Mutating an antibody Fv against a Paenibacillus heme-binding protein

An arginine near the start of the target sequence is the focus of this site, touched by both the heavy and the light chain of the antibody. The target is a heme-binding protein from Paenibacillus, possibly a single domain of it. Every structure and every change in binding described here is a computed prediction, unconfirmed by measurement.

Target sequence: MELTRRQTETLDAIQLFIDRHGYAPSTRELGAELGISSTSTIHGLLMQLKKKGRISWEPAQSRTLRVVQHAG

Starting Fv: VH: EVKLVESGGGLVKPGGSLKLSCAASGFTVSNYWMSWVRQSPEKRLEWVAEVIRTPGTAYYPDTVTGRFTISRDNAKNILYLEMSSLRSEDTAMYYCTRVRLGIRSGNGFDYWGQGTLVTVSA VL: DILLTQSPASLSASVGETVTITCRASENVENELAWYQQKQGKSPQLLVYNADNLAEGVPSRFSGSGSDTQFSLKINTLQPEDFGTYYCQHGLSIPVTFGGGTKLEIK

Modelled complex:
């Protein structure tokens, strides 16, 4: 599973947010961590990470984003 | 004031080992991606190691995979590069670098140390 | 691996001239391209990130342009301190790679 460095940066930010807060970031909070204001850009990054098996979430439920720990 | 200072370079024989250090000040090493970049005598630049903020995650090019290990000591705010099975083509100036983060930053290297010279010669 | 080909490999120019250095990527790197300046005896310094954004403190006579596979660094009205070697670098994916450099010498 090869990630671009931008995708790696996104995954890194999700993991660190969860580590710091104890809960998953919202799309808006993740955008703030990455310096991205575009919701569609954030969603595109998340969809790529999900496609590559690195994250998952529950559709239509907030704050369910999680990092898949055994992607290797 | 961000500052990176490399040390630990020197002359080693082929097959030898060396551990480089990079003392960082003005920022916390664990909050950034950190890299090592080397410059050959022919002035070619090559990225050789990177560690991201997530603990235990590091990346290497094929030229050094299995021989080089990047790590950091968060308590001391120091980045390391352990090099083994050294070859003459590893002769270079080794720079410690900090990676720019953020969607608009392109992951470029915004701070570089002065470098430490590694010479691998029989 | 993504190969970055810089041209020219070297050039001579006079103070006050305008020069352009190019960098071609073997694959699409989007806007994930940076430019560095290395003066004789010094470490490289970041000039441009994301193809066209000047790093902090870089004079406005420098400008970056391009996207995808074709990029340029332009230096207007060369100053004595601009002579040295310039490198492009992509940051799209690993391995991160650099161009071979362009040595800018005083005529």
């Amino acid at each position: 599973m090869e990630l671009t460095r931008r995708q790696t940066e996104t995954l890194d930010a999700i993991q660190l947010f969860i580590d710091r807060h104890g809960y998953a970031p919202s799309t808006r909070e993740l955008g703030a961590e990455l310096g991205i204001s575009s919701t569609s850009t954030i969603h595109g990054l998340l969809m790529q990470l999900k496609k590559k098996g690195r994250i998952s979430w529950e559709p239509a439920q907030s704050r369910t984003l999680r990092v898949v720990q055994h992607a290797g | 004031e961000v500052k990176l200072v490399e040390s630990g370079g020197g002359l080693v024989k082929p097959g030898g080992s060396l551990k480089l250090s990079c003392a960082a000040s003005g920022f916390t090493v664990s909050n950034y991606w950190m890299s090592w970049v080397r410059q050959s005598p022919e002035k070619r630049l090559e990225w050789v190691a990177e560690v991201i903020r997530t603990p235990g995650t590091a990346y290497y090019p094929d030229t050094v995979t299995g021989r080089f290990t990047i790590s950091r000591d968060n308590a001391k705010n120091i980045l390391y590069l352990e090099m083994s099975s050294l070859r003459s083509e590893d002769t270079a100036m080794y720079y410690c670098t900090r990676v720019r983060l953020g969607i608009r930053s392109g992951n470029g290297f915004d701070y570089w140390g002065q470098g430490t010279l590694v010479t691998v010669s029989a | 691996d993504i190969l970055l080909t810089q041209s020219p490999a070297s050039l001579s120019a006079s103070v006050g001239e305008t020069v352009t250095i190019t960098c071609r990527a073997s694959e699409n790197v989007e806007n994930e391209l940076a430019w560095y300046q290395q003066k004789q005896g010094k470490s490289p310094q970041l000039l441009v990130y994301n193809a066209d954004n000047l790093a902090e403190g870089v004079p406005s006579r420098f400008s970056g342009s391009g996207s995808d596979t074709q990029f340029s660094l332009k230096i207007n009205t060369l100053q004595p301190e601009d002579f040295g070697t310039y490198y492009c670098q992509h940051g799209l994916s690993i391995p991160v790679t650099f161009g071979g450099g362009t040595k800018l010498e005083i005529k």

Numbering runs sequentially along each chain, without an antibody numbering scheme. The arginine, target R5, forms a salt bridge with heavy E50 and lies against heavy W33, heavy N107 and light V96. Along the same helix, target R6 pairs with light E32, and target D12 meets heavy W33, R53 and T54. CDR-H3 reaches across to target L34, G35 and I36.

1. The heavy N107E change seems to hurt predicted binding relative to the starting design. This CDR-H3 asparagine rests against target R5 and makes a backbone hydrogen bond to it. A glutamate might look like a natural partner for arginine, but the mutant cannot be placed reliably on the target, so there is no evidence of a salt bridge.

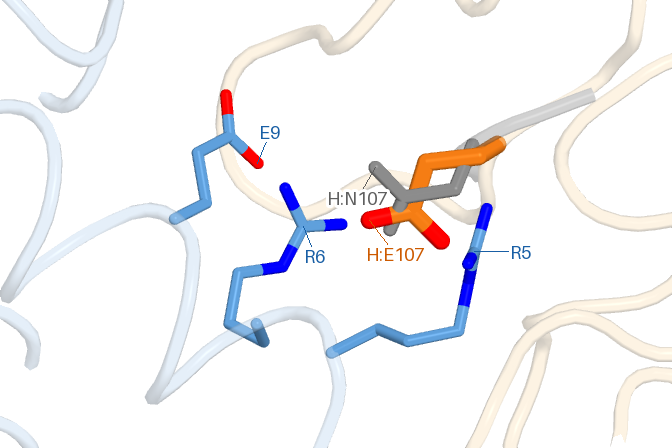
Heavy N107E is overlaid on the earlier pose, with the old side chain gray, the new one orange, and target R5, R6 and E9 blue. The close-ups each come from a single predicted structure, whose polar contacts are dashed; the text goes by what most predictions agree on, which may be fewer bonds.

2. Once heavy G102E is made, the Fv is expected to grip more loosely than the starting design. The CDR-H3 glycine hydrogen-bonds through its backbone to target E9. The mutant's pose is uncertain, but a glutamate could both crowd this close approach and repel the acidic E9.

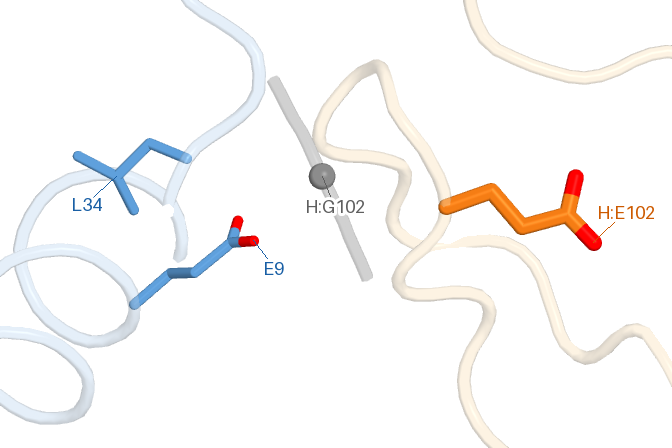
Heavy G102E is overlaid on the earlier pose beside target E9 and L34.

3. Following heavy I103F/N107L, the complex shows greatly improved predicted binding. Heavy F103 keeps the isoleucine's backbone-to-backbone hydrogen bond with target L34 and its packing against I36, while giving up contacts with R6 and G35. Heavy L107 retains the asparagine's interactions with target R5 and adds packing against R6. Leucine may suit the nonpolar stems of these arginines, and phenylalanine the hydrophobic surface nearby, but neither mutation can be credited alone. Both are carried forward.

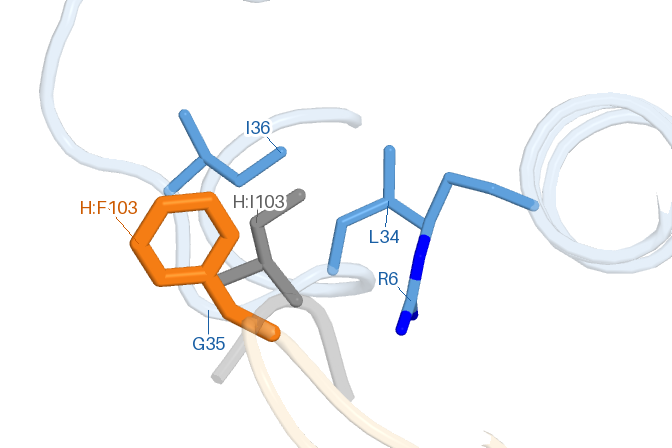
Heavy I103F is shown with target R6, L34, G35 and I36.

4. The predicted effect of light G91K on binding is strongly negative compared with the best design so far. This CDR-L3 glycine makes a backbone hydrogen bond to target R5. No dependable pose emerges for the lysine mutant, though a long, positive side chain would plausibly crowd and repel the arginine.

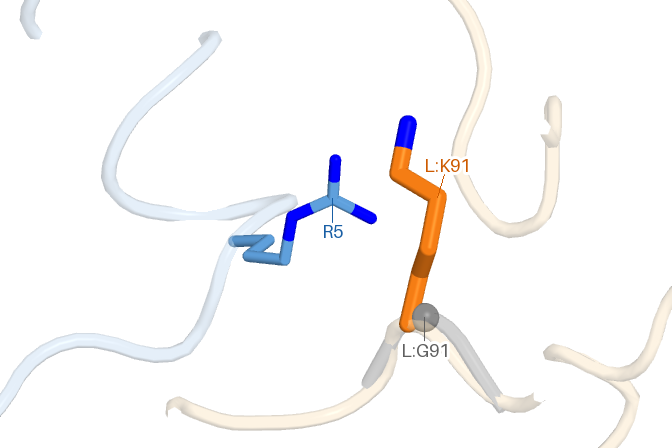
Light G91K is overlaid on the earlier pose beside target R5.

5. The computed verdict on heavy W33E is much worsened binding. The CDR-H1 tryptophan spans target R5, T8 and E9 and hydrogen-bonds to D12. Where the mutant sits is unclear, but glutamate probably cannot replace that broad ring, and it would bring negative charge toward target E9 and D12.

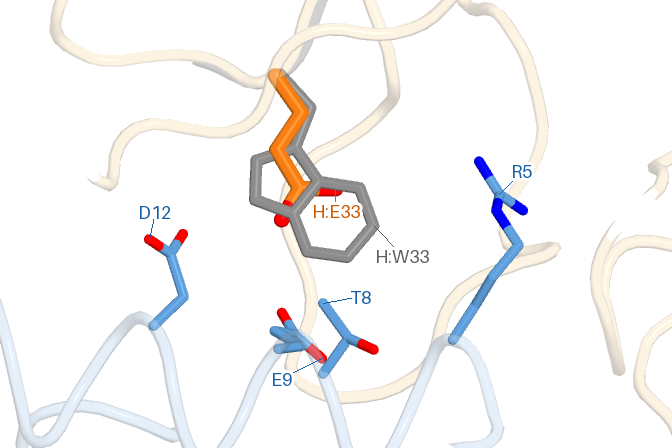
Heavy W33E is overlaid on the earlier pose with target R5, T8, E9 and D12.

6. Incorporating heavy R53F/F103I is predicted to reduce affinity sharply. In CDR-H2, heavy F53 still lies against target D12 and L16 and makes a backbone hydrogen bond to D12, but the arginine's salt bridge is gone. Heavy I103 only grazes target L34 and G35, without the phenylalanine's backbone bond to L34 or packing against I36. Heavy W33 also loses its packing against target R5. Either mutation, or both, could be responsible.

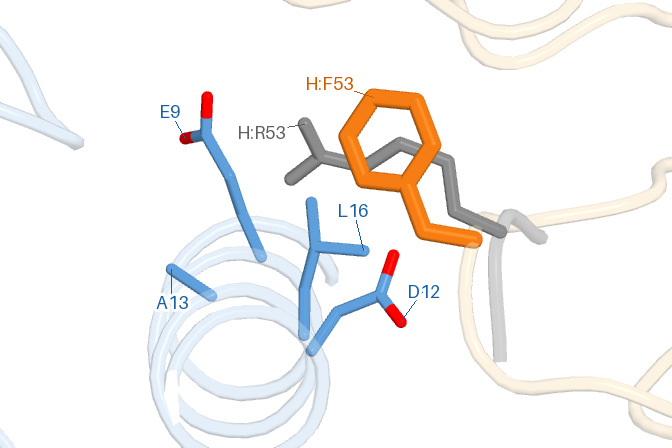
Heavy R53F is shown with target E9, D12, A13 and L16.

7. The heavy L107E change seems to hurt badly in the prediction. Leucine lies against target R5 and R6, with a backbone hydrogen bond to R5, whereas the mutant has no trustworthy placement. Glutamate has now lost to both asparagine and leucine here, which suggests that neighbouring arginines do not repay the cost of shielding its charge from water.

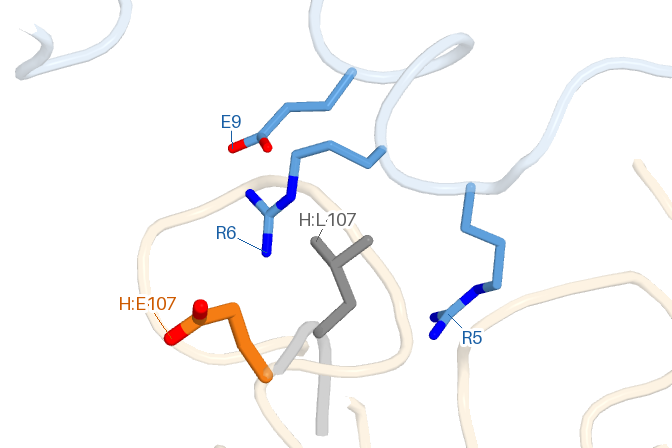
Heavy L107E is overlaid on the earlier pose with target R5, R6 and E9.

8. Once heavy G106Y is made, the Fv is expected to grip far more loosely than the best design so far. This CDR-H3 glycine only brushes target R5 and R6, and the mutant's pose is unresolved, so contacts do not explain the loss. The loop may need glycine's small size or backbone freedom.

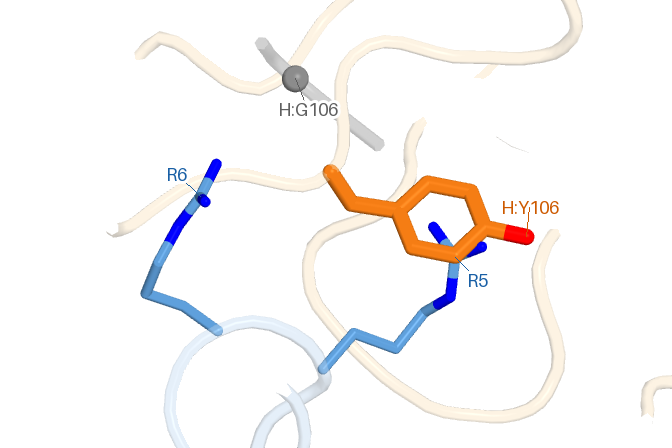
Heavy G106Y is overlaid on the earlier pose beside target R5 and R6.

9. Following light S93R, the modelled complex shows improved binding. The CDR-L3 serine makes only glancing contact with target R5, and the arginine skims L3, T4 and R5, which hardly explains the gain. Elsewhere, heavy F103 acquires a backbone hydrogen bond to target R6 and packing against T41, so the benefit may be indirect. Light S93R joins heavy I103F/N107L in the best design so far.

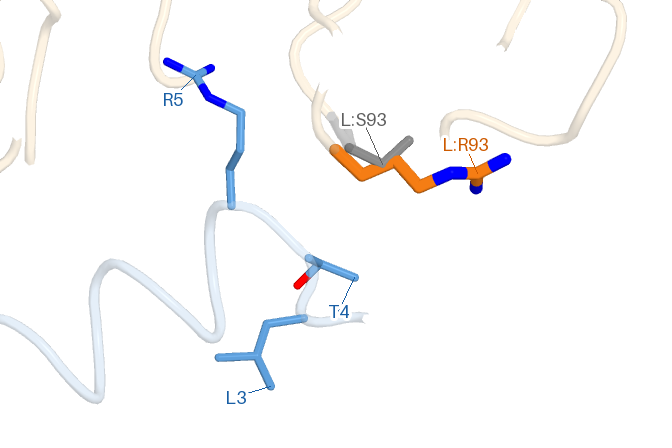
Light S93R is shown with target L3, T4 and R5.

10. The effect of heavy L107W on predicted binding is negative. Tryptophan still lies against target R5 but loses leucine's backbone hydrogen bond to it and the packing against R6. Heavy F103 exchanges target T41 for E9, L34 and L45, without rescuing the mutant. Being hydrophobic is apparently not enough at heavy 107, where the ring may be too bulky.

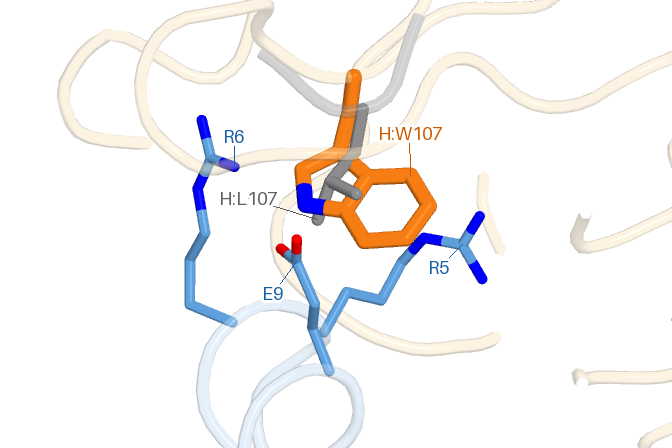
Heavy L107W is shown with target R5, R6 and E9.

11. For heavy G106H, the computed binding verdict is much worse. The glycine has only a faint contact with target R6, and the histidine mutant cannot be positioned with confidence. Together with the tyrosine result, this hints at a limit on space or loop shape, although neither mutant tests a small side chain.

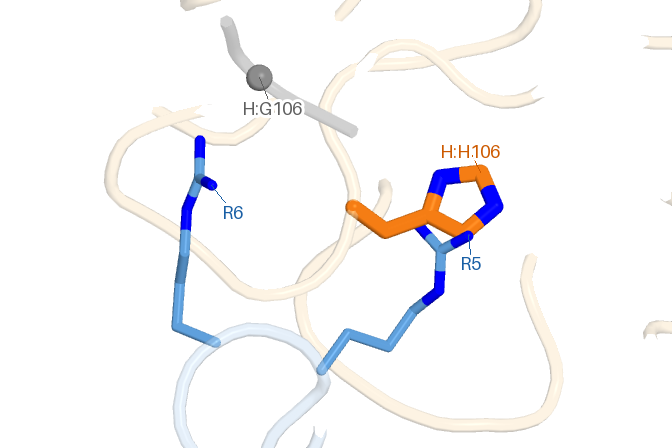
Heavy G106H is overlaid on the earlier pose beside target R5 and R6.

12. Incorporating heavy L107D is expected to reduce affinity greatly. Aspartate scarcely reaches target R5, losing leucine's backbone hydrogen bond and its packing against R5 and R6. Heavy F103 gains packing against target L34 and L45 but loses its backbone bond to L34 and its contact with T41. A short, charged side chain seems a poor cover for the arginine stems.

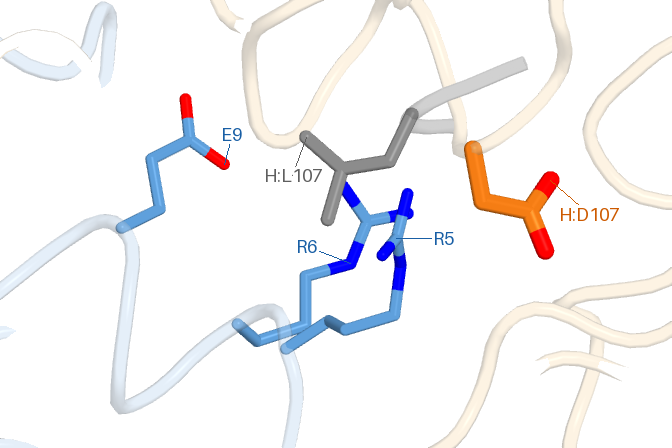
Heavy L107D is shown with target R5, R6 and E9.

13. The light V96L change seems to help predicted binding. Both side chains at this CDR-L3 position lie against target R5, and the slightly larger leucine may fill the space better. Heavy W33 gains packing against target D12, while heavy F103 gains E9 and L34 and loses T41, suggesting that the interface settles a little differently. Light V96L is added to the best design so far.

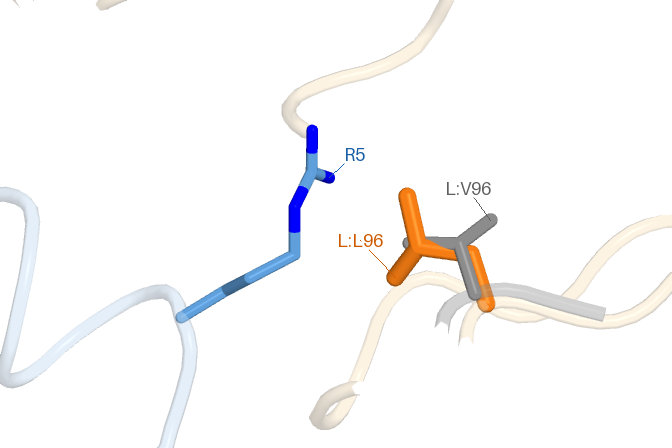
Light V96L is shown with target R5.

14. Once heavy F103P is made, the predicted grip is looser than that of the best design so far. The phenylalanine by now contacts target R6, E9, L34, I36 and L45, with backbone hydrogen bonds to R6 and L34. Proline manages only packing against target G35 and I36. Its small ring restricts the backbone and leaves no amide hydrogen to donate, which may contribute to the loss.

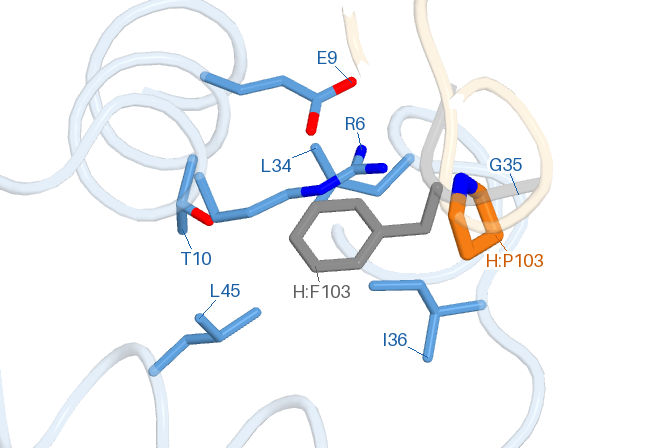
Heavy F103P is shown with target R6, E9, T10, L34, G35, I36 and L45.

15. Following heavy L107R, the modelled complex shows severely impaired binding. Arginine keeps leucine's interactions with target R5 and forms a salt bridge with E9, but replaces the packing against R6 with a nearby like charge. Heavy G102 and F103 lose their backbone hydrogen bonds to target R6, and heavy F103 loses its packing against target E9. Light E30 gains a salt bridge with target R6, yet the repulsion and lost contacts appear to outweigh the new ion pairs.

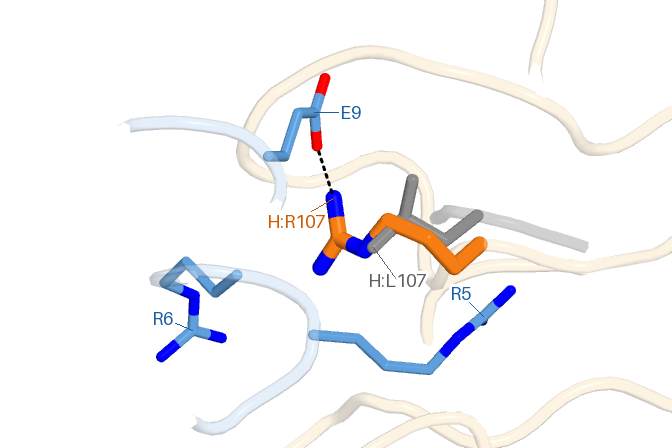
Heavy L107R is shown with target R5, R6 and E9.

16. The predicted effect of heavy F103S on binding is negative. Serine preserves the backbone hydrogen bonds to target R6 and L34 and the packing against I36, and adds a hydrogen bond to the G35 backbone. It loses the ring's packing against target R6, E9, L34 and L45, so that broad contact is probably worth more than the added polar bond.

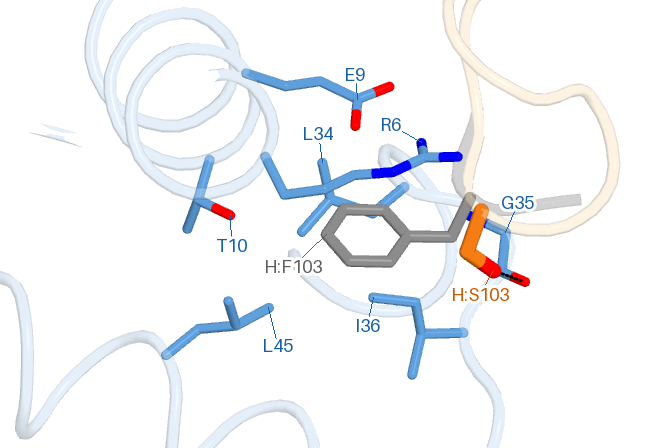
Heavy F103S is shown with target R6, E9, T10, L34, G35, I36 and L45.

The best design overall carries heavy I103F/N107L and light S93R/V96L. It is predicted to bind far better than the starting Fv, and its interface is modelled with confidence.

Final Fv: VH: EVKLVESGGGLVKPGGSLKLSCAASGFTVSNYWMSWVRQSPEKRLEWVAEVIRTPGTAYYPDTVTGRFTISRDNAKNILYLEMSSLRSEDTAMYYCTRVRLGFRSGLGFDYWGQGTLVTVSA VL: DILLTQSPASLSASVGETVTITCRASENVENELAWYQQKQGKSPQLLVYNADNLAEGVPSRFSGSGSDTQFSLKINTLQPEDFGTYYCQHGLRIPLTFGGGTKLEIK

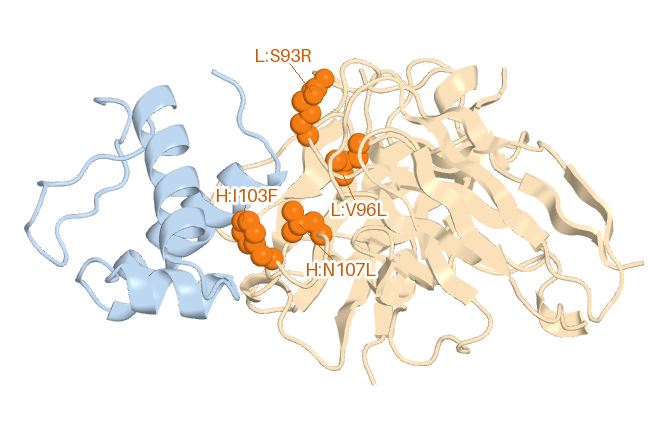
The whole final complex is shown with the target pale blue, the binder pale orange, and side chains that differ from the start as orange spheres.

The predictions favor a binder that surrounds target R5 and R6 with both charge partners and nonpolar packing. Heavy E50 and light E32 supply the salt bridges, heavy W33, heavy L107 and light L96 supply the packing, and light L92 bonds backbone to backbone with target R5. At heavy 107, a medium-sized aliphatic side chain appears best, since leucine outperforms glutamate, aspartate, arginine and tryptophan. Leucine is also preferred to valine at light 96, and arginine to serine at light 93, though the reason for the latter is unclear.

At heavy 103, the predictions favor an aromatic ring over proline or serine, reaching target L34, I36 and L45 while the backbone keeps its hydrogen bonds. Around target D12, they support retaining the polar network of heavy W33, R53 and T54, with the caveats that heavy R53 is changed only in a double mutant and heavy T54 is untested. They disfavor replacing heavy W33 with an acid, putting large or charged side chains in place of heavy G102, heavy G106 or light G91, and adding a charge at heavy 107 merely because an opposite charge lies nearby.